Designing an antibody against an ANR family transcriptional regulator

An arginine stands on a helix of this ANR family transcriptional regulator from Pasteurellaceae, where loops from both chains of the starting antibody Fv meet it. Nearby lie a hydrophobic stretch of helix and a lysine-bearing loop. Every structure and outcome here comes from computation, not from measurement.

The target sequence: MNDELAAISASYAQHNRYQHYAEKAVEAERKGNYKEAQDHWEVAKLSAKKTANRDWAEQRAEFCKRMHNKPF

The starting design: VH: QVQLVQSGAEVKKPGASVKVSCKASGYTFTDYAIEWVRQAPRQGLEWMGEINPKNGVTRLNQKFKDRVTMTRDTSTSTVYMELSSLRSEDTAVYYCARYDRDFALDYWGQGTLVTVSS VL: DIVMTQTPLSLSVTPGQPASISCRSSQSLVDSDGDTYLYWYLHKPGQPPQLLIYEASNRASGVPDRFSGSGSGTDFTLKISRVEAEDVGVYYCMQSLQHPITFGGGTKVEIK

The two are predicted to dock like this:
Amino acid sequence: MNDELAAISASYAQHNRYQHYAEKAVEAERKGNYKEAQDHWEVAKLSAKKTANRDWAEQRAEFCKRMHNKPF
Amino acid sequence: QVQLVQSGAEVKKPGASVKVSCKASGYTFTDYAIEWVRQAPRQGLEWMGEINPKNGVTRLNQKFKDRVTMTRDTSTSTVYMELSSLRSEDTAVYYCARYDRDFALDYWGQGTLVTVSS
Amino acid sequence: DIVMTQTPLSLSVTPGQPASISCRSSQSLVDSDGDTYLYWYLHKPGQPPQLLIYEASNRASGVPDRFSGSGSGTDFTLKISRVEAEDVGVYYCMQSLQHPITFGGGTKVEIK
Repeated sequence: MNDELAAISASYAQHNRYQHYAEKAVEAERKGNYKEAQDHWEVAKLSAKKTANRDWAEQRAEFCKRMHNKPF
Repeated sequence: QVQLVQSGAEVKKPGASVKVSCKASGYTFTDYAIEWVRQAPRQGLEWMGEINPKNGVTRLNQKFKDRVTMTRDTSTSTVYMELSSLRSEDTAVYYCARYDRDFALDYWGQGTLVTVSS
Repeated sequence: DIVMTQTPLSLSVTPGQPASISCRSSQSLVDSDGDTYLYWYLHKPGQPPQLLIYEASNRASGVPDRFSGSGSGTDFTLKISRVEAEDVGVYYCMQSLQHPITFGGGTKVEIK
């Protein structure tokens, strides 16, 4: 079990920079840290190979920017 | 024609700061990150950080985080890298490079020699 | 940080003979979509680094077909089928999968 589980885990591909920064952005959003989230989404956008991911990151960055600029 | 043109060589004393400029042309400046890479004499290439020119957001190598500042001026399509509290081991050629859509550093500036000596 | 290890440190090659450079990464450079984030650069004396190979195996524009890249996962190879005088310089592998971007230590290629 443990050896086979470790082998399965080792066979997983590594996260790319888009995935890494998108995950950090989502975590920051969950905590309400919208400036931090926006910054991570902007990095994710420039790290996205797929157009869908780039567009998503852009939309999320804009959402986080609006949330950061609100008093509430 | 994509071009990155850097400012000229600098000689500095330990403890001083240096600010290197990198002017981009031939492409949409705000669509591509700019990376900074240095090479000390007889050593390899070392990534210092990147800047997103659209909004100025940076990601810095932790080795330099407290001493490096990266900024940009979109009206002149120029990025800047400032390294403070210079030491002799900061003597190096400093390059700016464009981070392309294939995630390569496809175009490089000509390099800026910074010499730190007493 | 992803560590990039190149071998050999230097090569002295008779003109017209092949050269082979190895690069190993401390973790896989292949993402879940199957894209590989491994790049090769040539740093000639007096010039900035020049992109040779992107995504492990694709020649950059203007790069002669005597340069080829191969490999997957953590083990990568740059081959020069017939070394010419203009190929002298230091060759670097680079990963851009994660920040910090990291380079191999370099392989100096000389003509003997």

Numbering is sequential along each chain. Binder residues always carry VH or VL, and all others belong to the target, including that arginine, Arg17.

What does VL p.Ser28Val do in CDR-L1, where the serine only grazes Gln14? Predicted binding is essentially unchanged. The valine brushes Ser11 and Gln14, probably too lightly to matter, and the starting design stays.

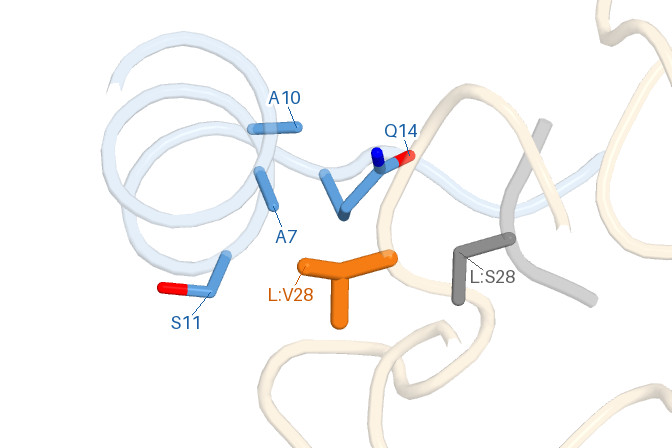
VL p.Ser28Val near Ser11 and Gln14, with the old side chain gray, the new one orange and target residues blue. Here and below, any dashes link polar atoms that lie close in one sampled model; the text counts only contacts that most of the models share.

What about VH p.Ala33Leu with VH p.Asn52Leu, where the CDR-H1 alanine just reaches Leu46 and the CDR-H2 asparagine rests against it? The pair is predicted to improve binding greatly and becomes the best design so far. VH Leu33 meets Val43, while VH Leu52 covers Glu42, Val43 and Leu46. The pose shifts, adding a salt bridge from VH Glu35 to Arg17 and a hydrogen bond from VH Glu50 to Tyr21. Burying the hydrophobic patch likely helps, though neither swap can be credited alone.

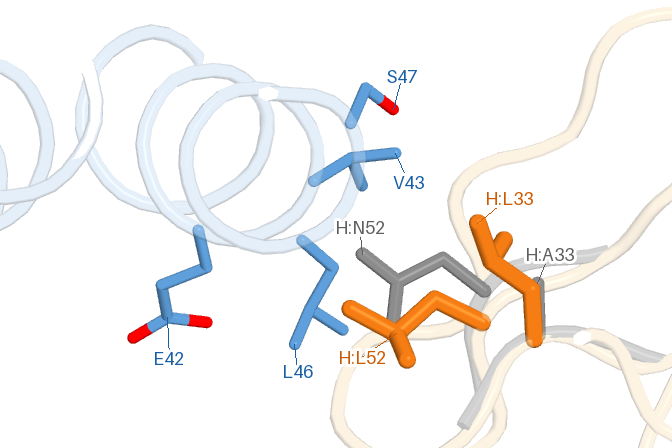
VH p.Ala33Leu and VH p.Asn52Leu beside Glu42, Val43 and Leu46, with the old binder overlaid on the new pose.

How do VH p.Leu33Phe and VL p.Asp35Phe fare, replacing side chains that lie against Val43 and Lys49 respectively? They are predicted to impair binding severely and are dropped. VH Phe33 reaches Arg17, Tyr21 and Val43, and VL Phe35 stays on Lys49, but VH Leu52 leaves Glu42 and VL Asp33 loses its salt bridge to Lys50. The rings may crowd their neighbours.

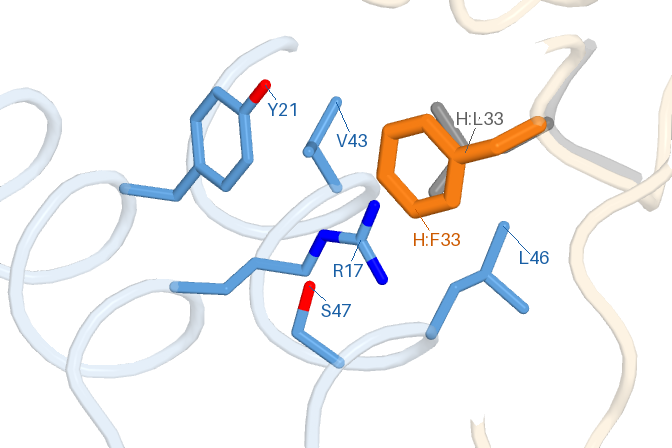
VH p.Leu33Phe among Arg17, Tyr21 and Val43.

VH Leu52 spans Glu42, Val43 and Leu46, and VH Tyr99 in CDR-H3 leans on Arg17 and hydrogen-bonds to it, so what follows from VH p.Leu52Val with VH p.Tyr99Asp? This variant is predicted to impair binding sharply and is set aside. In a shifted pose, VH Val52 keeps only Val43, and VH Asp99 forms a salt bridge with Arg17. The charge pair apparently cannot repay the lost packing.

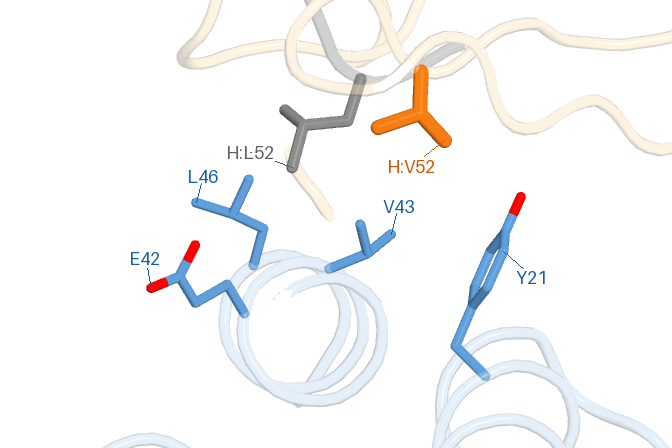
VH p.Leu52Val facing Glu42, Val43 and Leu46.

Does VL p.Ser96Thr matter in CDR-L3, where the serine now only skims Arg17? The swap is predicted to improve binding and joins the best design so far. Threonine touches Arg17 just as lightly, so the contacts do not explain the gain.

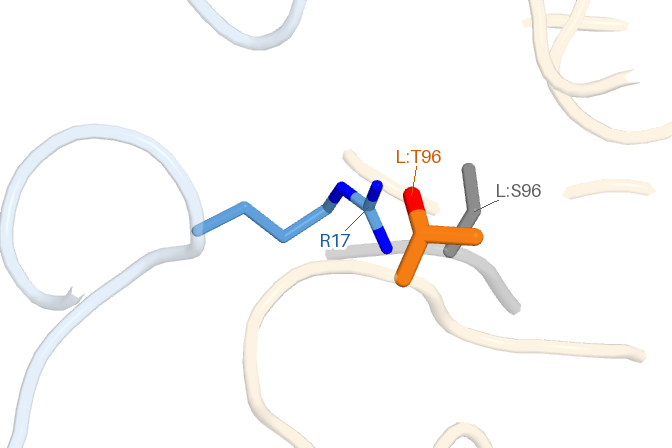
VL p.Ser96Thr next to Arg17.

And VH p.Asp31Tyr, at a CDR-H1 aspartate in faint contact with Leu46? It is predicted to impair binding, so the aspartate stays. The tyrosine's contact with Leu46 is equally faint, leaving the cause unclear.

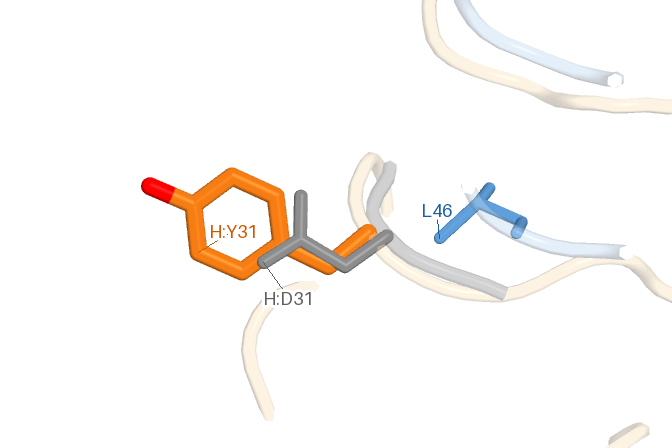
VH p.Asp31Tyr near Leu46.

What happens with VH p.Leu33Trp and VH p.Tyr99Trp, replacing the leucine on Val43 and the tyrosine on Arg17? Together they are predicted to impair binding greatly, and neither is kept. Both tryptophans contact Arg17 and Ser47, and VH Trp33 also meets Tyr21 and Val43. However, CDR-H2 loses hydrogen bonds to Tyr21 and the Asp39 backbone, suggesting that the bulk displaces that loop.

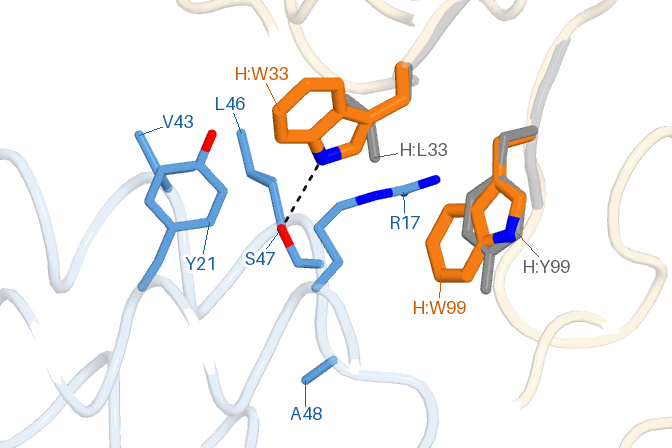
VH p.Leu33Trp and VH p.Tyr99Trp around Arg17, Tyr21, Val43 and Ser47, with the old binder overlaid on the new pose.

How about VL p.Glu55Gln with VL p.Thr96Tyr, where the CDR-L2 glutamate forms a salt bridge with Lys49 and the threonine grazes Arg17? The combination is predicted to impair binding and goes no further. VL Tyr96 gains packing and a hydrogen bond with Arg17, but neutral VL Gln55 hardly reaches Lys49. The lost salt bridge is a plausible cost.

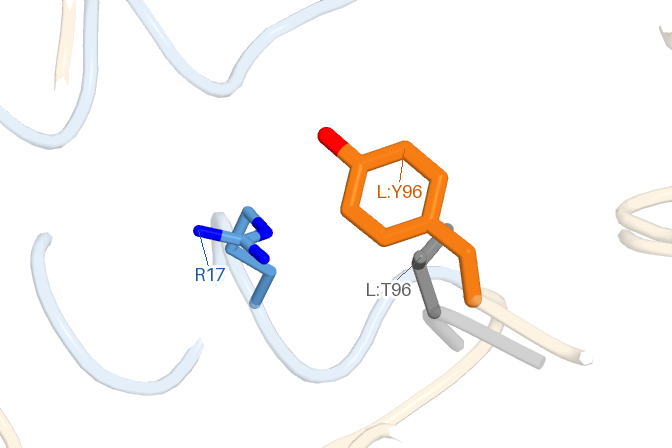
VL p.Thr96Tyr beside Arg17.

With VH Leu33 seated on Val43 and VL Gln98 brushing Gln14 and His15, what do VH p.Leu33Arg and VL p.Gln98Thr bring? They are predicted to impair binding heavily and are discarded. VL Thr98 settles against Gln14 and His15, but VH Arg33 makes only glancing contacts. The pose moves, and Arg17 loses its salt bridges to VH Glu35 and VH Glu50, perhaps because the added positive charge disturbs this acidic pocket.

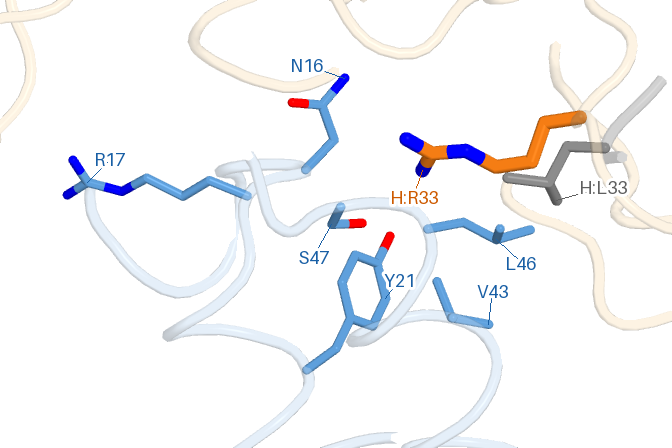
VH p.Leu33Arg amid Arg17, Tyr21, Val43 and Leu46.

What does VH p.Glu50Gln do alone, given that this CDR-H2 glutamate pairs with Arg17 and hydrogen-bonds to Tyr21? It is predicted to impair binding severely, so the glutamate remains. Glutamine makes neither bond, and the salt bridge from VH Glu35 to Arg17 also disappears. Since the side chains are similar in size, charge is the likely difference.

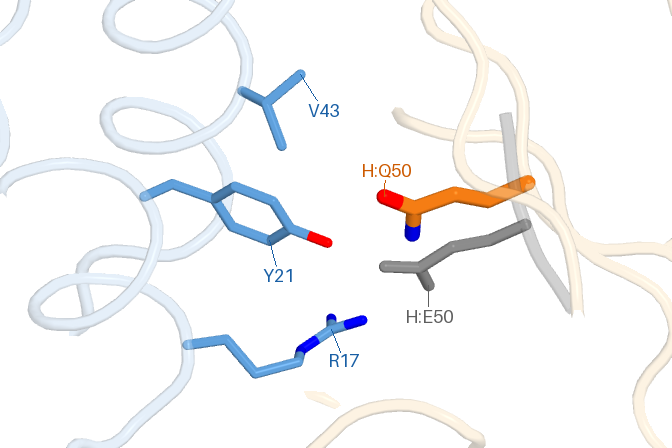
VH p.Glu50Gln with Arg17, Tyr21 and Val43.

Further along CDR-H2, how do VH p.Val57Asn and VH p.Arg59Met fare, where the valine nestles among Tyr21, Asp39, His40 and Val43 and the arginine lies on His20? The variant is predicted to impair binding greatly and is left behind. VH Asn57 hydrogen-bonds to His40 but loses Tyr21, while VH Met59 touches His20, Tyr21 and Lys24. Burying a polar amide in the valine's place may be costly.

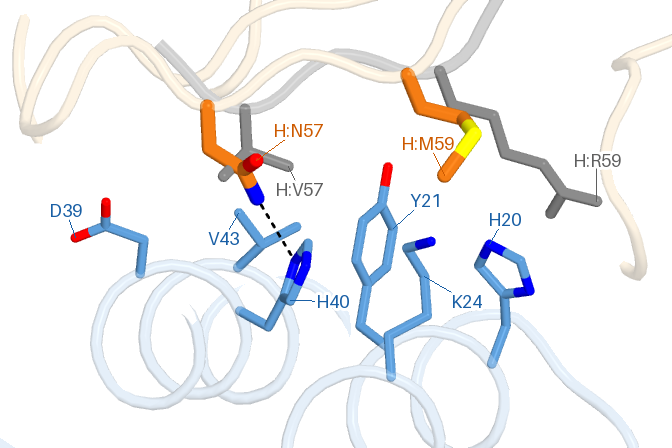
VH p.Val57Asn and VH p.Arg59Met near His20, Tyr21, His40 and Val43.

What comes of VH p.Tyr99Phe with VL p.Asp35Pro, where the tyrosine hydrogen-bonds to Arg17 and the CDR-L1 aspartate rests on Lys49? These swaps are predicted to improve binding, and both enter the best design so far. VH Phe99 lies against Arg17 without the hydrogen bond, and VL Pro35 keeps Lys49. VH Phe103 now reaches Arg17 and the VH Asp102 backbone bonds to Lys49, although VH Glu35 loses its salt bridge. The ring may matter more than its hydroxyl, and proline may steady its loop, but their effects cannot be separated.

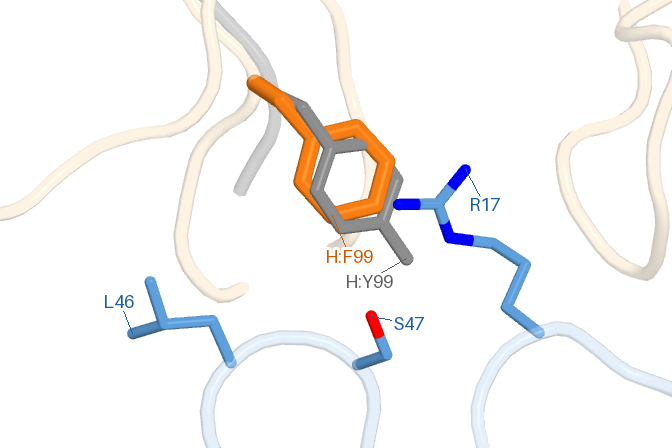
VH p.Tyr99Phe beside Arg17, Leu46 and Ser47.

What if VH p.Arg59Trp replaces the arginine on His20, while VH p.Phe103Tyr alters the ring lying across Arg17, Ser47, Ala48 and Lys49? This is predicted to impair binding and is not carried forward. VH Trp59 covers Arg17, His20 and Tyr21, but VH Tyr103 has no stable hold on the target. Its hydroxyl may fit poorly where phenylalanine sits snugly.

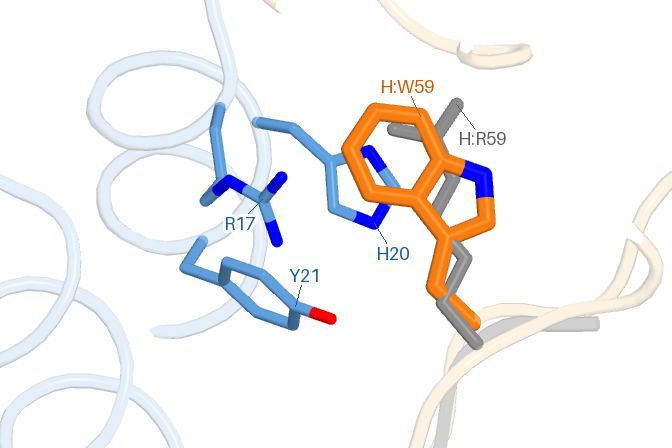
VH p.Arg59Trp near Arg17, His20 and Tyr21.

In CDR-L3, what do VL p.Gln98Lys and VL p.His99Phe change, given that the glutamine bonds to the Gln14 backbone and the histidine bonds to Arg17 and touches Tyr21? Predicted binding holds about level, so the best design so far stands. VL Lys98 moves to His15, and VL Phe99 contacts Arg17, His20 and Tyr21. New contacts may offset the lost hydrogen bonds.

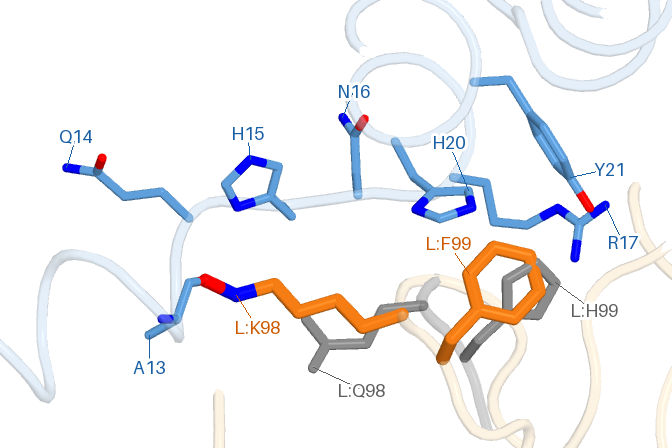
VL p.Gln98Lys and VL p.His99Phe along Gln14, His15, Arg17, His20 and Tyr21.

How does VH p.Asn55Thr combine with VH p.Phe99Trp, where the asparagine hydrogen-bonds to Glu42 and the Asp39 backbone and the phenylalanine flanks Arg17? The pair is predicted to impair binding sharply and is dropped. VH Thr55 touches Asp39 and Glu42 without those bonds. VH Trp99 stays on Arg17, but VH Phe103 loses Arg17 and Ser47, so missing bonds and crowding may both contribute.

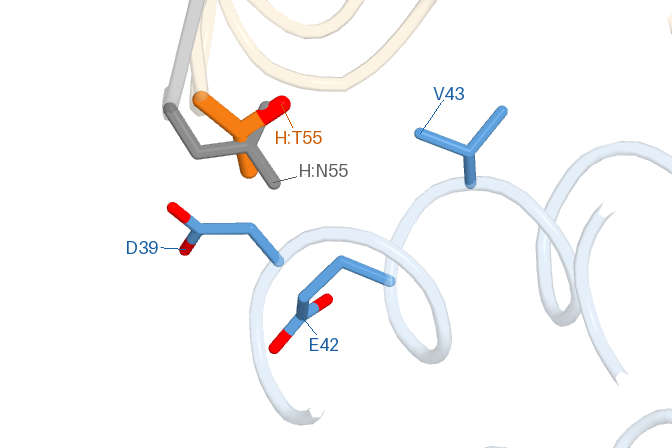
VH p.Asn55Thr by Asp39, Glu42 and Val43.

The overall best design carries VH p.Ala33Leu, VH p.Asn52Leu, VH p.Tyr99Phe, VL p.Asp35Pro and VL p.Ser96Thr, which together are predicted to improve binding greatly over the start.

Its sequence: VH: QVQLVQSGAEVKKPGASVKVSCKASGYTFTDYLIEWVRQAPRQGLEWMGEILPKNGVTRLNQKFKDRVTMTRDTSTSTVYMELSSLRSEDTAVYYCARFDRDFALDYWGQGTLVTVSS VL: DIVMTQTPLSLSVTPGQPASISCRSSQSLVDSDGPTYLYWYLHKPGQPPQLLIYEASNRASGVPDRFSGSGSGTDFTLKISRVEAEDVGVYYCMQTLQHPITFGGGTKVEIK

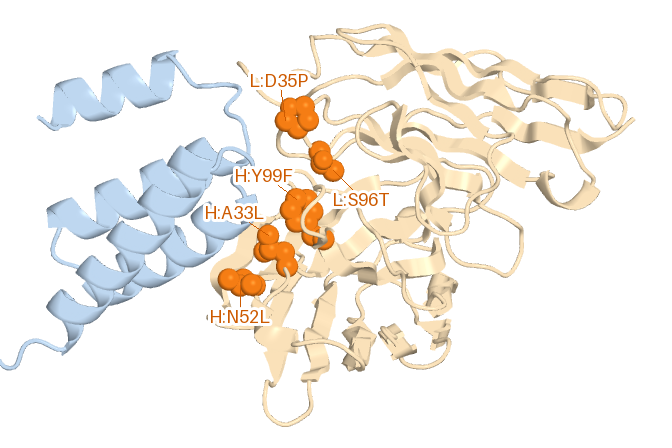
The final complex, with the target pale blue, the binder pale orange and side chains that differ from the start as orange spheres.

Around Arg17, the predictions favor a negative charge at VH Glu50 and plain aromatic rings at VH Phe99 and VH Phe103. On the helix bearing Val43 and Leu46, they favor the moderate aliphatic side chains of VH Leu33, VH Leu52 and VH Val57, edged by hydrogen bonds from VH Asn55. Lys49 appears well served by acidic VL Glu55 and compact VL Pro35, while VL Thr96 is preferred for no evident reason.

The clearest thing to avoid is neutralizing VH Glu50. With less certainty, since the swaps come in pairs, the predictions also disfavor large rings or arginine at VH position 33, tryptophan or aspartate at VH position 99, and more polar replacements for VH Val57 or VH Phe103.